# Substitutions in a nanobody designed against an ABM domain-containing protein

Target, ABM domain-containing protein: MTVIVAGKVYVDPEKRDRYVEGHQVIVEKARAHPGCLDVVISADTLEPGRVNIFEYWESEEVLNAWRAISPRPTYSAEIRDGEVFKHRVSYSGPPFD

Starting nanobody (VHH), numbered sequentially rather than by an antibody scheme: EVQLVESGGGLVKPGGSLRLSCAASGFTFSIYPMFWFRQAPGKEREFVSAISEEGNAVYADSVKGRFTISRDNAKNSLYLQMNSLRAEDTAVYYCVTLADDDDKLERYWGQGTLVTVSS

Here is the predicted structure of the unmutated complex.
Amino acid sequence: MTVIVAGKVYVDPEKRDRYVEGHQVIVEKARAHPGCLDVVISADTLEPGRVNIFEYWESEEVLNAWRAISPRPTYSAEIRDGEVFKHRVSYSGPPFD
Amino acid sequence: EVQLVESGGGLVKPGGSLRLSCAASGFTFSIYPMFWFRQAPGKEREFVSAISEEGNAVYADSVKGRFTISRDNAKNSLYLQMNSLRAEDTAVYYCVTLADDDDKLERYWGQGTLVTVSS
């Protein structure tokens, strides 16, 4: 059963872009991790302090393996707020059908 | 060229033990994580175990307490000690890594070694 982890976090708007850049190595390593389907950590286009998170994994076990061995980001900022959920996917299909 | 070659598979009775080896070449083994995956006939591949470049190990729940992953950076080798084997452990076992190949991290899979657990 595939898993999606998705949502948003808020950091100091003055630190947001550097926070996102500080995840470049971790995103590259995550995308290459066996069992990773995709990972995105990106700046929001509308809210200056918002960072958007999307992770897509073949199974919860590979996600847990990644979490146990993932590197720390090169820049970190205090997370002020956020809403991130894990979704266990029962079906995936074409976006227009 | 990255190469991963598994060995040590075979036929074993339930409750028995096997030790798998993976010989790695063509990349700087000591700075990349290593993985074991397996695929039973007619099933999707599944995660078995991982070991970080620093030696931190992670296991799938189904093998925890029975399997031990290890690495020897001096020999460019990855190991899986499998104890208390069960019929459901029957699968082809794959050595896997992610390694830098010309400025891009890539996934590399070995050819696999067959483990059969049967009475």

All structures and binding effects described here were predicted by computation, and none was measured in the laboratory.

## Binder positions 35 and 107 at the target's His33–Pro34 loop

For binding to the target, F35V was predicted to be very harmful. In the starting design, Phe35 of the binder's CDR1 lay against target His33 and Pro34 in a loop and Ile69 in a helix. With valine, no reliable complex was obtained. The short, branched side chain probably could not bridge loop and helix as the ring had.

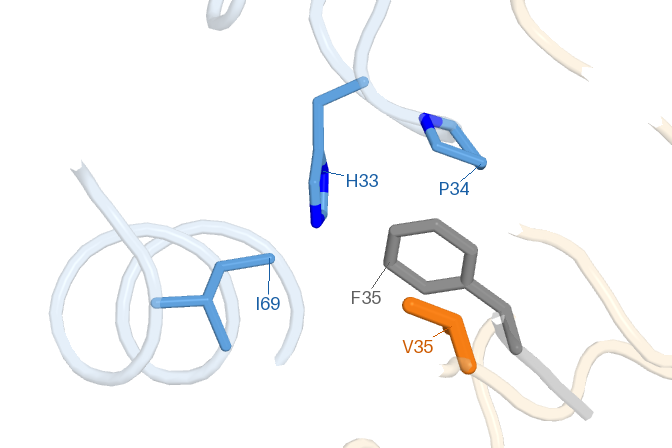
F35V beside target His33, Pro34 and Ile69, with the old side chain in gray, the new one in orange and target residues in blue. The close-ups each come from a single predicted structure, whose polar contacts are dashed; the description keeps to bonds found in a majority of the models.

When F35R was applied instead, predicted binding fell sharply. The nanobody could not be placed with confidence, so the contacts of Arg35 were unknown. Arginine had the length that valine lacked, but a flexible, charged side chain was presumably a poor replacement for a ring next to the target's nonpolar Pro34 and Ile69.

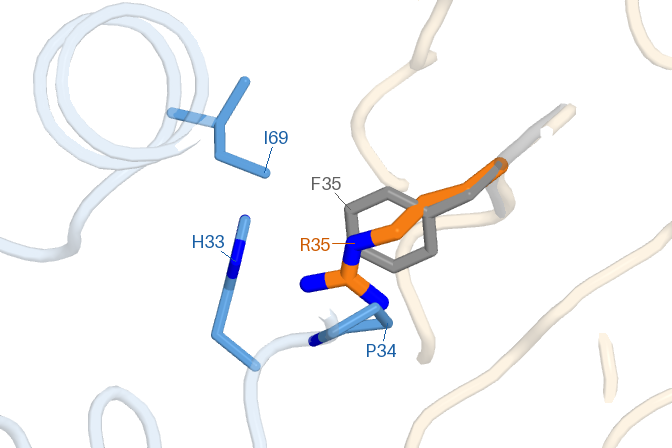
F35R laid onto the parent pose, with target His33, Pro34 and Ile69.

Modeling suggested that R107F greatly loosened binding relative to the parent sequence, which was still the starting design. Arg107 in CDR3 had hydrogen-bonded to the backbone of target Arg31, Ala32, His33 and Cys36 while resting against Pro34. The variant had no dependable pose. A guanidinium group can donate hydrogen bonds to several backbone carbonyls at once, and the inability of a phenyl ring to do so likely explained the loss.

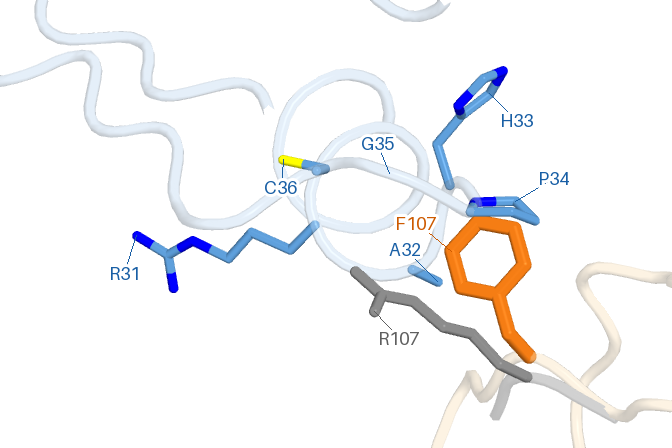
R107F laid onto the parent pose, with target residues Arg31 to Cys36.

## The CDRs around target Ala65–Ile69 and the adjacent loop

For the N56K variant, predicted binding improved. Asn56 in CDR2 had only grazed target Ile69, whereas Lys56 lay against target Ala68 and hydrogen-bonded to its backbone. The longer side chain apparently brought a donor within reach of the helix. N56K was carried into the parent sequence.

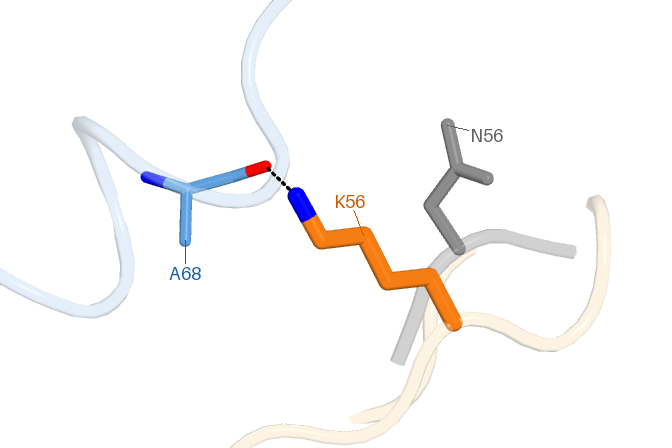
N56K beside target Ala68.

Of the parent sequence and its I31D+L98W variant, the better predicted binder was the variant. Leu98 in CDR3 had contacted target Ala32 and His33, and the larger Trp98 also reached Pro34. Binder Pro33 regained the packing against target Ile69 seen in the starting design. Position 31 in CDR1 made no persistent contact as either residue, so broader coverage of the loop by tryptophan was the likelier cause, although the substitutions were not separated. Both were retained.

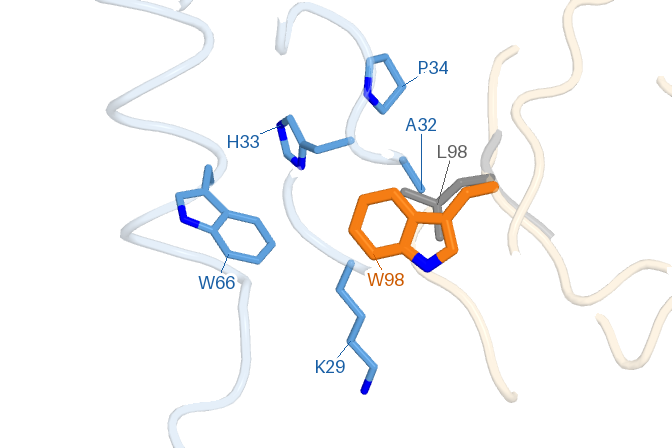
L98W among target Lys29, Ala32, His33, Pro34 and Trp66.

S52D+V58N was computed to be highly detrimental to binding. In the parent's CDR2, Ser52 had touched target Ile69 and Val58 had touched Ala65, but the variant gave no trustworthy complex. Placing a charge and an amide against this nonpolar helix face may have carried a desolvation cost, though neither could be blamed individually.

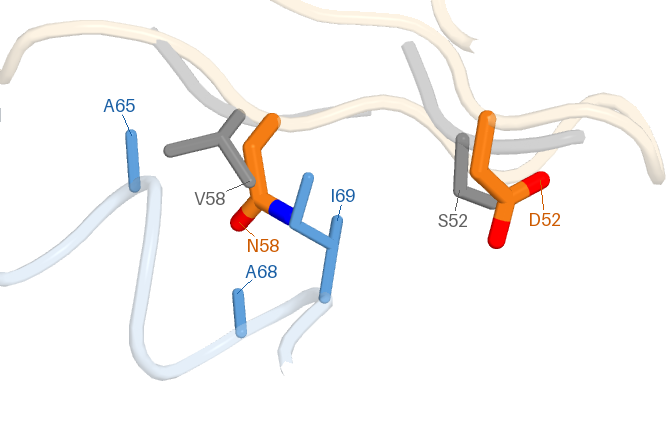
S52D+V58N facing target Ala65, Ala68 and Ile69.

With P33F+K104R applied, expected binding dropped steeply. Pro33 in the binder's CDR1 had rested on target Ile69, while Lys104 in CDR3 had no lasting contact. The variant's binding mode was uncertain. Replacing a compact, rigid proline with a bulky ring might have crowded the helix or reshaped CDR1, but an effect of K104R was not excluded.

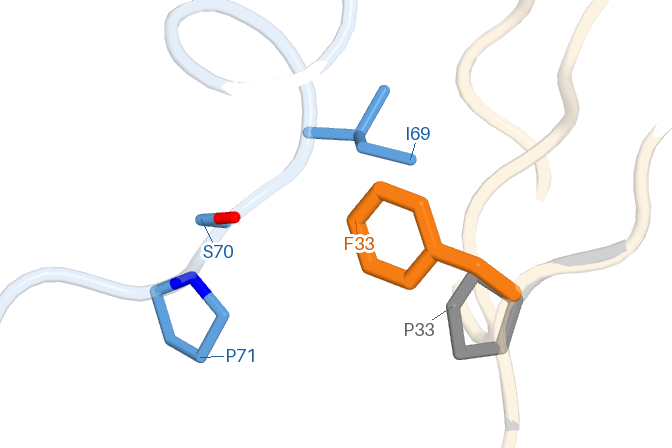
P33F laid onto the parent pose, near target Ile69, Ser70 and Pro71.

## CDR3 and its neighbors along target Arg31–Cys36

The modeled complex suggested that F35Y+R107A bound far more loosely than the parent sequence. Binder Tyr35 kept the packing of phenylalanine and added a hydrogen bond to target His33. Ala107, however, lost all of arginine's backbone hydrogen bonds and merely brushed target Ala32, with which binder Leu105 also lost contact. Removal of arginine probably dominated, and the merit of tyrosine alone remained unknown.

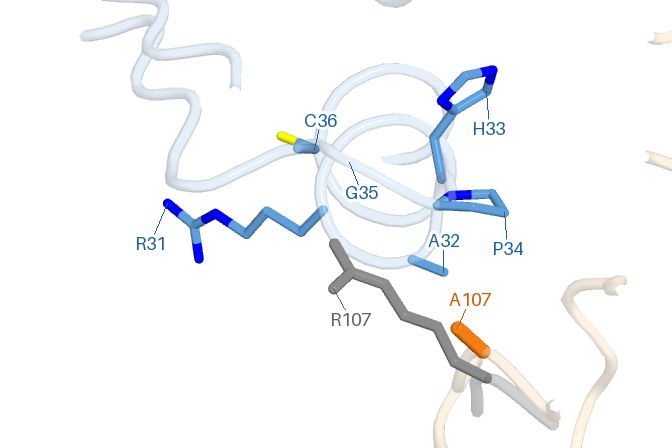
R107A beside target residues Arg31 to Cys36.

For the K56Y+V96S+R107V design, predicted binding deteriorated severely. In the binder, Tyr56 lay against target Ala68 without lysine's hydrogen bond, and Ser96 scarcely reached target Pro34, on which Val96 had rested. Val107 still touched target Ala32 and Pro34 but made none of arginine's hydrogen bonds. New packing between binder Trp109 and Pro34 evidently did not compensate, suggesting that nonpolar contact alone could not replace the lost interactions.

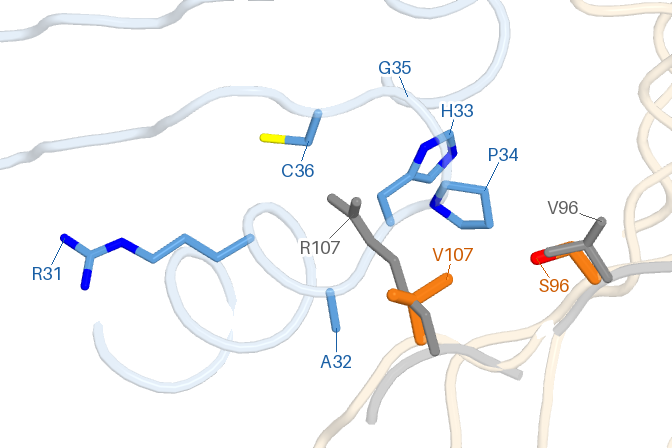
V96S+R107V beside target residues Arg31 to Cys36.

Between the parent sequence and F35H+E53D+R107E, the parent was by far the better predicted binder. No credible pose emerged for the variant. Binder Glu53 in CDR2 had made no stable contact, but Phe35 and Arg107 had both engaged the target loop. Histidine offered a smaller, more polar ring, and glutamate would be expected to repel the backbone carbonyls that suited arginine. Either change could have contributed.

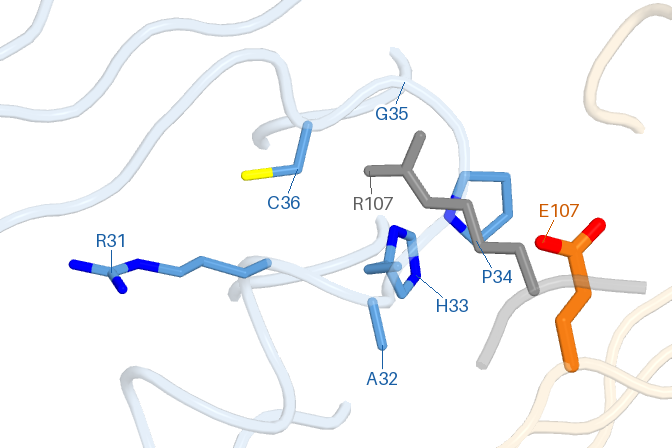
R107E with target residues Arg31 to Cys36.

For predicted binding, E53F+V96I was strongly unfavorable. Binder Val96 had sat against target Pro34, Glu53 had no regular partner, and the variant could not be positioned reliably. The extra carbon of isoleucine may have crowded the proline, but the contacts did not explain so large an effect.

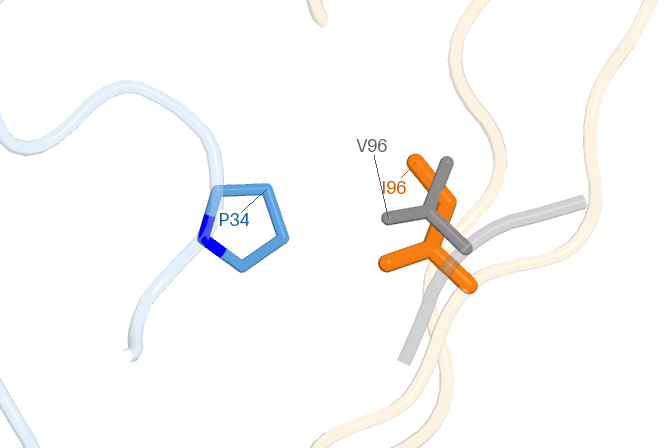
V96I beside target Pro34.

When S52K+D103K+R107Y was introduced, computed binding declined greatly, and the complex was poorly defined. In the parent sequence, Ser52 had touched target Ile69, Asp103 in CDR3 had no consistent contact, and Arg107 had held the target loop. A tyrosine hydroxyl was unlikely to reproduce arginine's hydrogen bonds, although the added lysines could also have mattered.

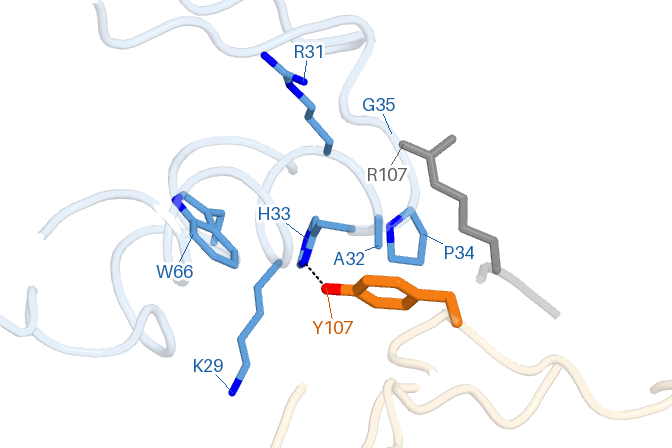
R107Y with target Lys29, Arg31 to Gly35, and Trp66.

Modeling indicated that P33L+R107K weakened binding markedly relative to the parent sequence. Without a reliable pose, it was unclear what replaced the packing of binder Pro33 on target Ile69 or the hydrogen bonds of Arg107. Lysine preserved the charge but not the planar array of donors, hinting that charge alone was insufficient. This reading was tentative, because the earlier design lacking Pro33 had also fared badly with arginine intact.

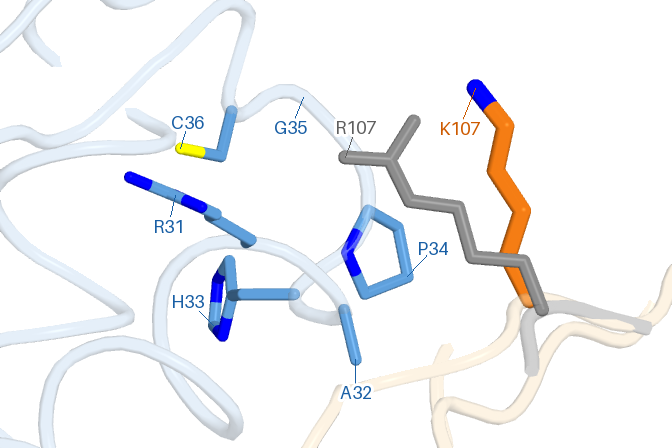
R107K laid onto the parent pose, with target residues Arg31 to Cys36.

## Packing on the Asn64–Ile69 helix face and around target Pro34

For the K56S+V58Y+W98M variant, predicted binding improved. Binder Val58 had contacted only target Ala65 in the parent, whereas Tyr58 spanned Asn64, Ala65 and Ala68. Ser56 gave up the hydrogen bond to target Ala68 and only skimmed Ile69, while Met98 kept target Ala32 and His33 but lost Pro34. Because the other two positions shed contacts, a flat ring lying over the helix's small alanines was the most plausible source of the gain, although it was not tested alone. All three substitutions entered the parent sequence.

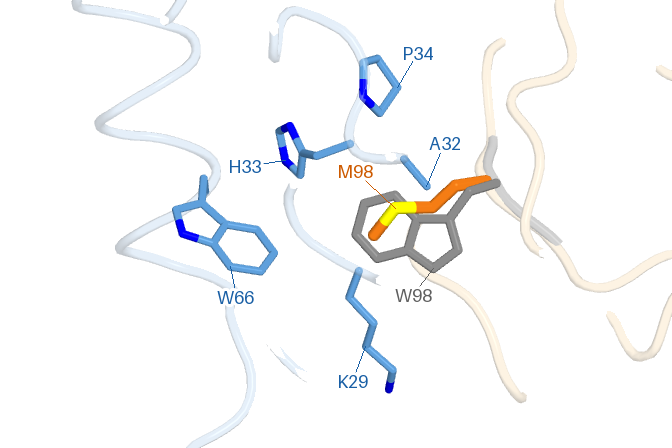
W98M among target Lys29, Ala32, His33, Pro34 and Trp66.

Of the new parent sequence and S52V+S56V+Y58I, the parent was predicted to bind much better. Binder Val52 packed against target Ile69, which serine had only grazed, but Val56 lost even serine's faint contact with it. Ile58 retained target Ala65 and Ala68 but not Asn64, and binder Phe35 lost Ile69. Branched aliphatic residues may have covered the helix less well and shifted its fit against the nanobody.

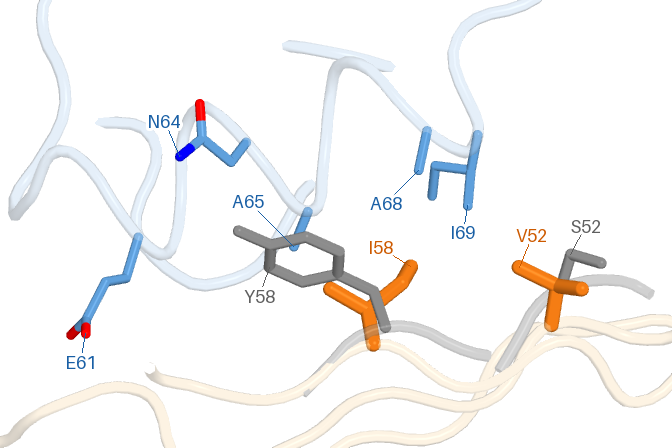
S52V+Y58I facing target Glu61, Asn64, Ala65, Ala68 and Ile69.

Y58R+L105Y was predicted to be harmful to binding. Binder Arg58 kept target Asn64 and Ala65 but lost Ala68. In CDR3, Leu105 had touched target Lys29 and Ala32, whereas Tyr105 touched only Lys29. Elsewhere in the binder, Met98 gained target Lys29 and Pro34, Phe37 exchanged target Val62 for Gly35, and Phe35 lost target Ile69. The nanobody appeared to have shifted toward the loop at the expense of the helix.

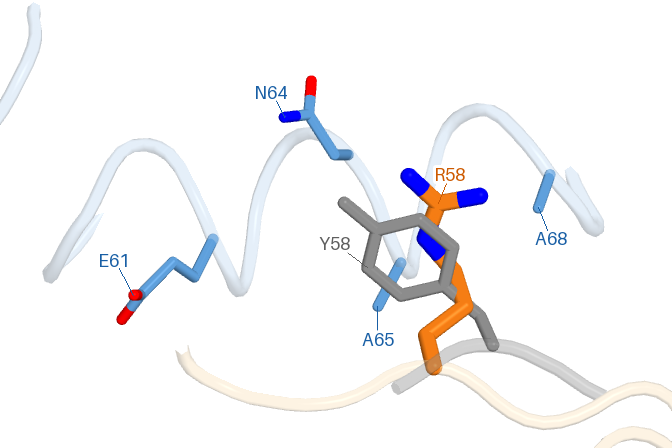
Y58R facing target Glu61, Asn64, Ala65 and Ala68.

When F35L+V96I was applied to the parent sequence, predicted binding fell sharply. Binder Ile96 contacted target Pro34 as valine had. Leu35 also kept Pro34 but lost target His33 and Ile69, supporting the inference that a ring was needed to span them. V96I had appeared in another poorly ranked design, however, and may have shared responsibility.

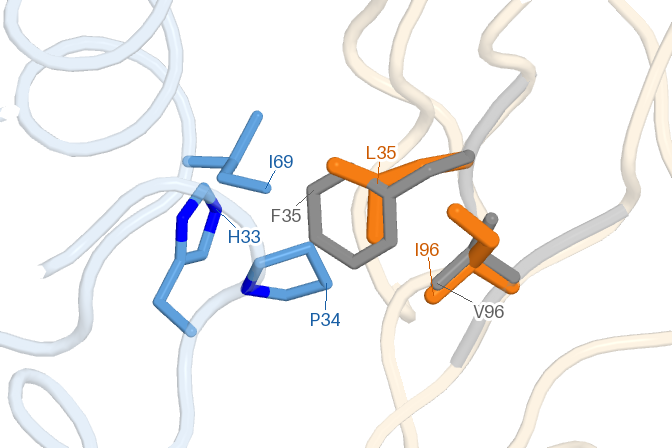
F35L+V96I beside target His33, Pro34 and Ile69.

## The complete interface

The best design arose from the K56S+V58Y+W98M step. It differed from the starting nanobody by I31D+N56S+V58Y+L98M and was predicted to bind far better.

Final sequence: EVQLVESGGGLVKPGGSLRLSCAASGFTFSDYPMFWFRQAPGKEREFVSAISEEGSAYYADSVKGRFTISRDNAKNSLYLQMNSLRAEDTAVYYCVTMADDDDKLERYWGQGTLVTVSS

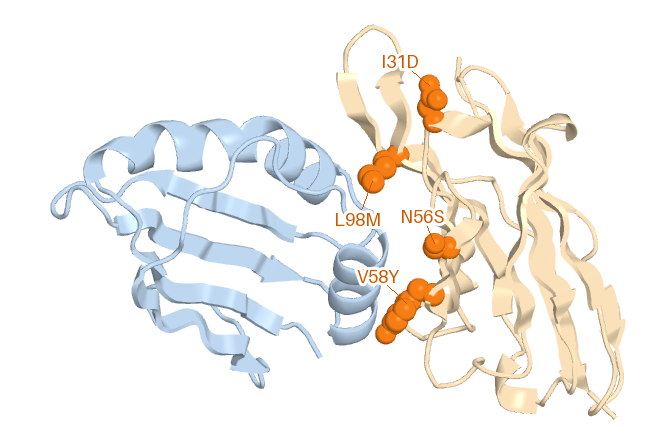
The final complex, with the target in pale blue, the binder in pale orange and side chains that differ from the start as orange spheres.

The predictions favored a binder that held the target's His33–Cys36 loop and Glu61–Ile69 helix together. At the loop, they favored arginine at binder position 107, donating hydrogen bonds to the backbone, and phenylalanine at 35, bridging to target Ile69. Binder Val96, Met98 and Leu105 supplied the surrounding nonpolar packing, and position 98 also accommodated leucine and tryptophan.

On the helix, the preferred design had a broad aromatic residue, tyrosine, at binder position 58. Lysine at 56 helped on its own but was dispensable in that design. Framework Phe37 and Phe47 added packing, and Arg45 formed a salt bridge with target Glu58. Binder Asp61 made a backbone hydrogen bond to target Glu61 despite their like charges. These framework positions were not varied, so their preferences remained unknown.

The predictions most clearly disfavored replacing binder Arg107 or placing a small or charged residue at 35. On the weaker evidence of combined substitutions, they also argued against replacing Pro33, Ser52 or Val96, and against leucine or histidine at 35, asparagine, isoleucine or arginine at 58, and tyrosine at 105.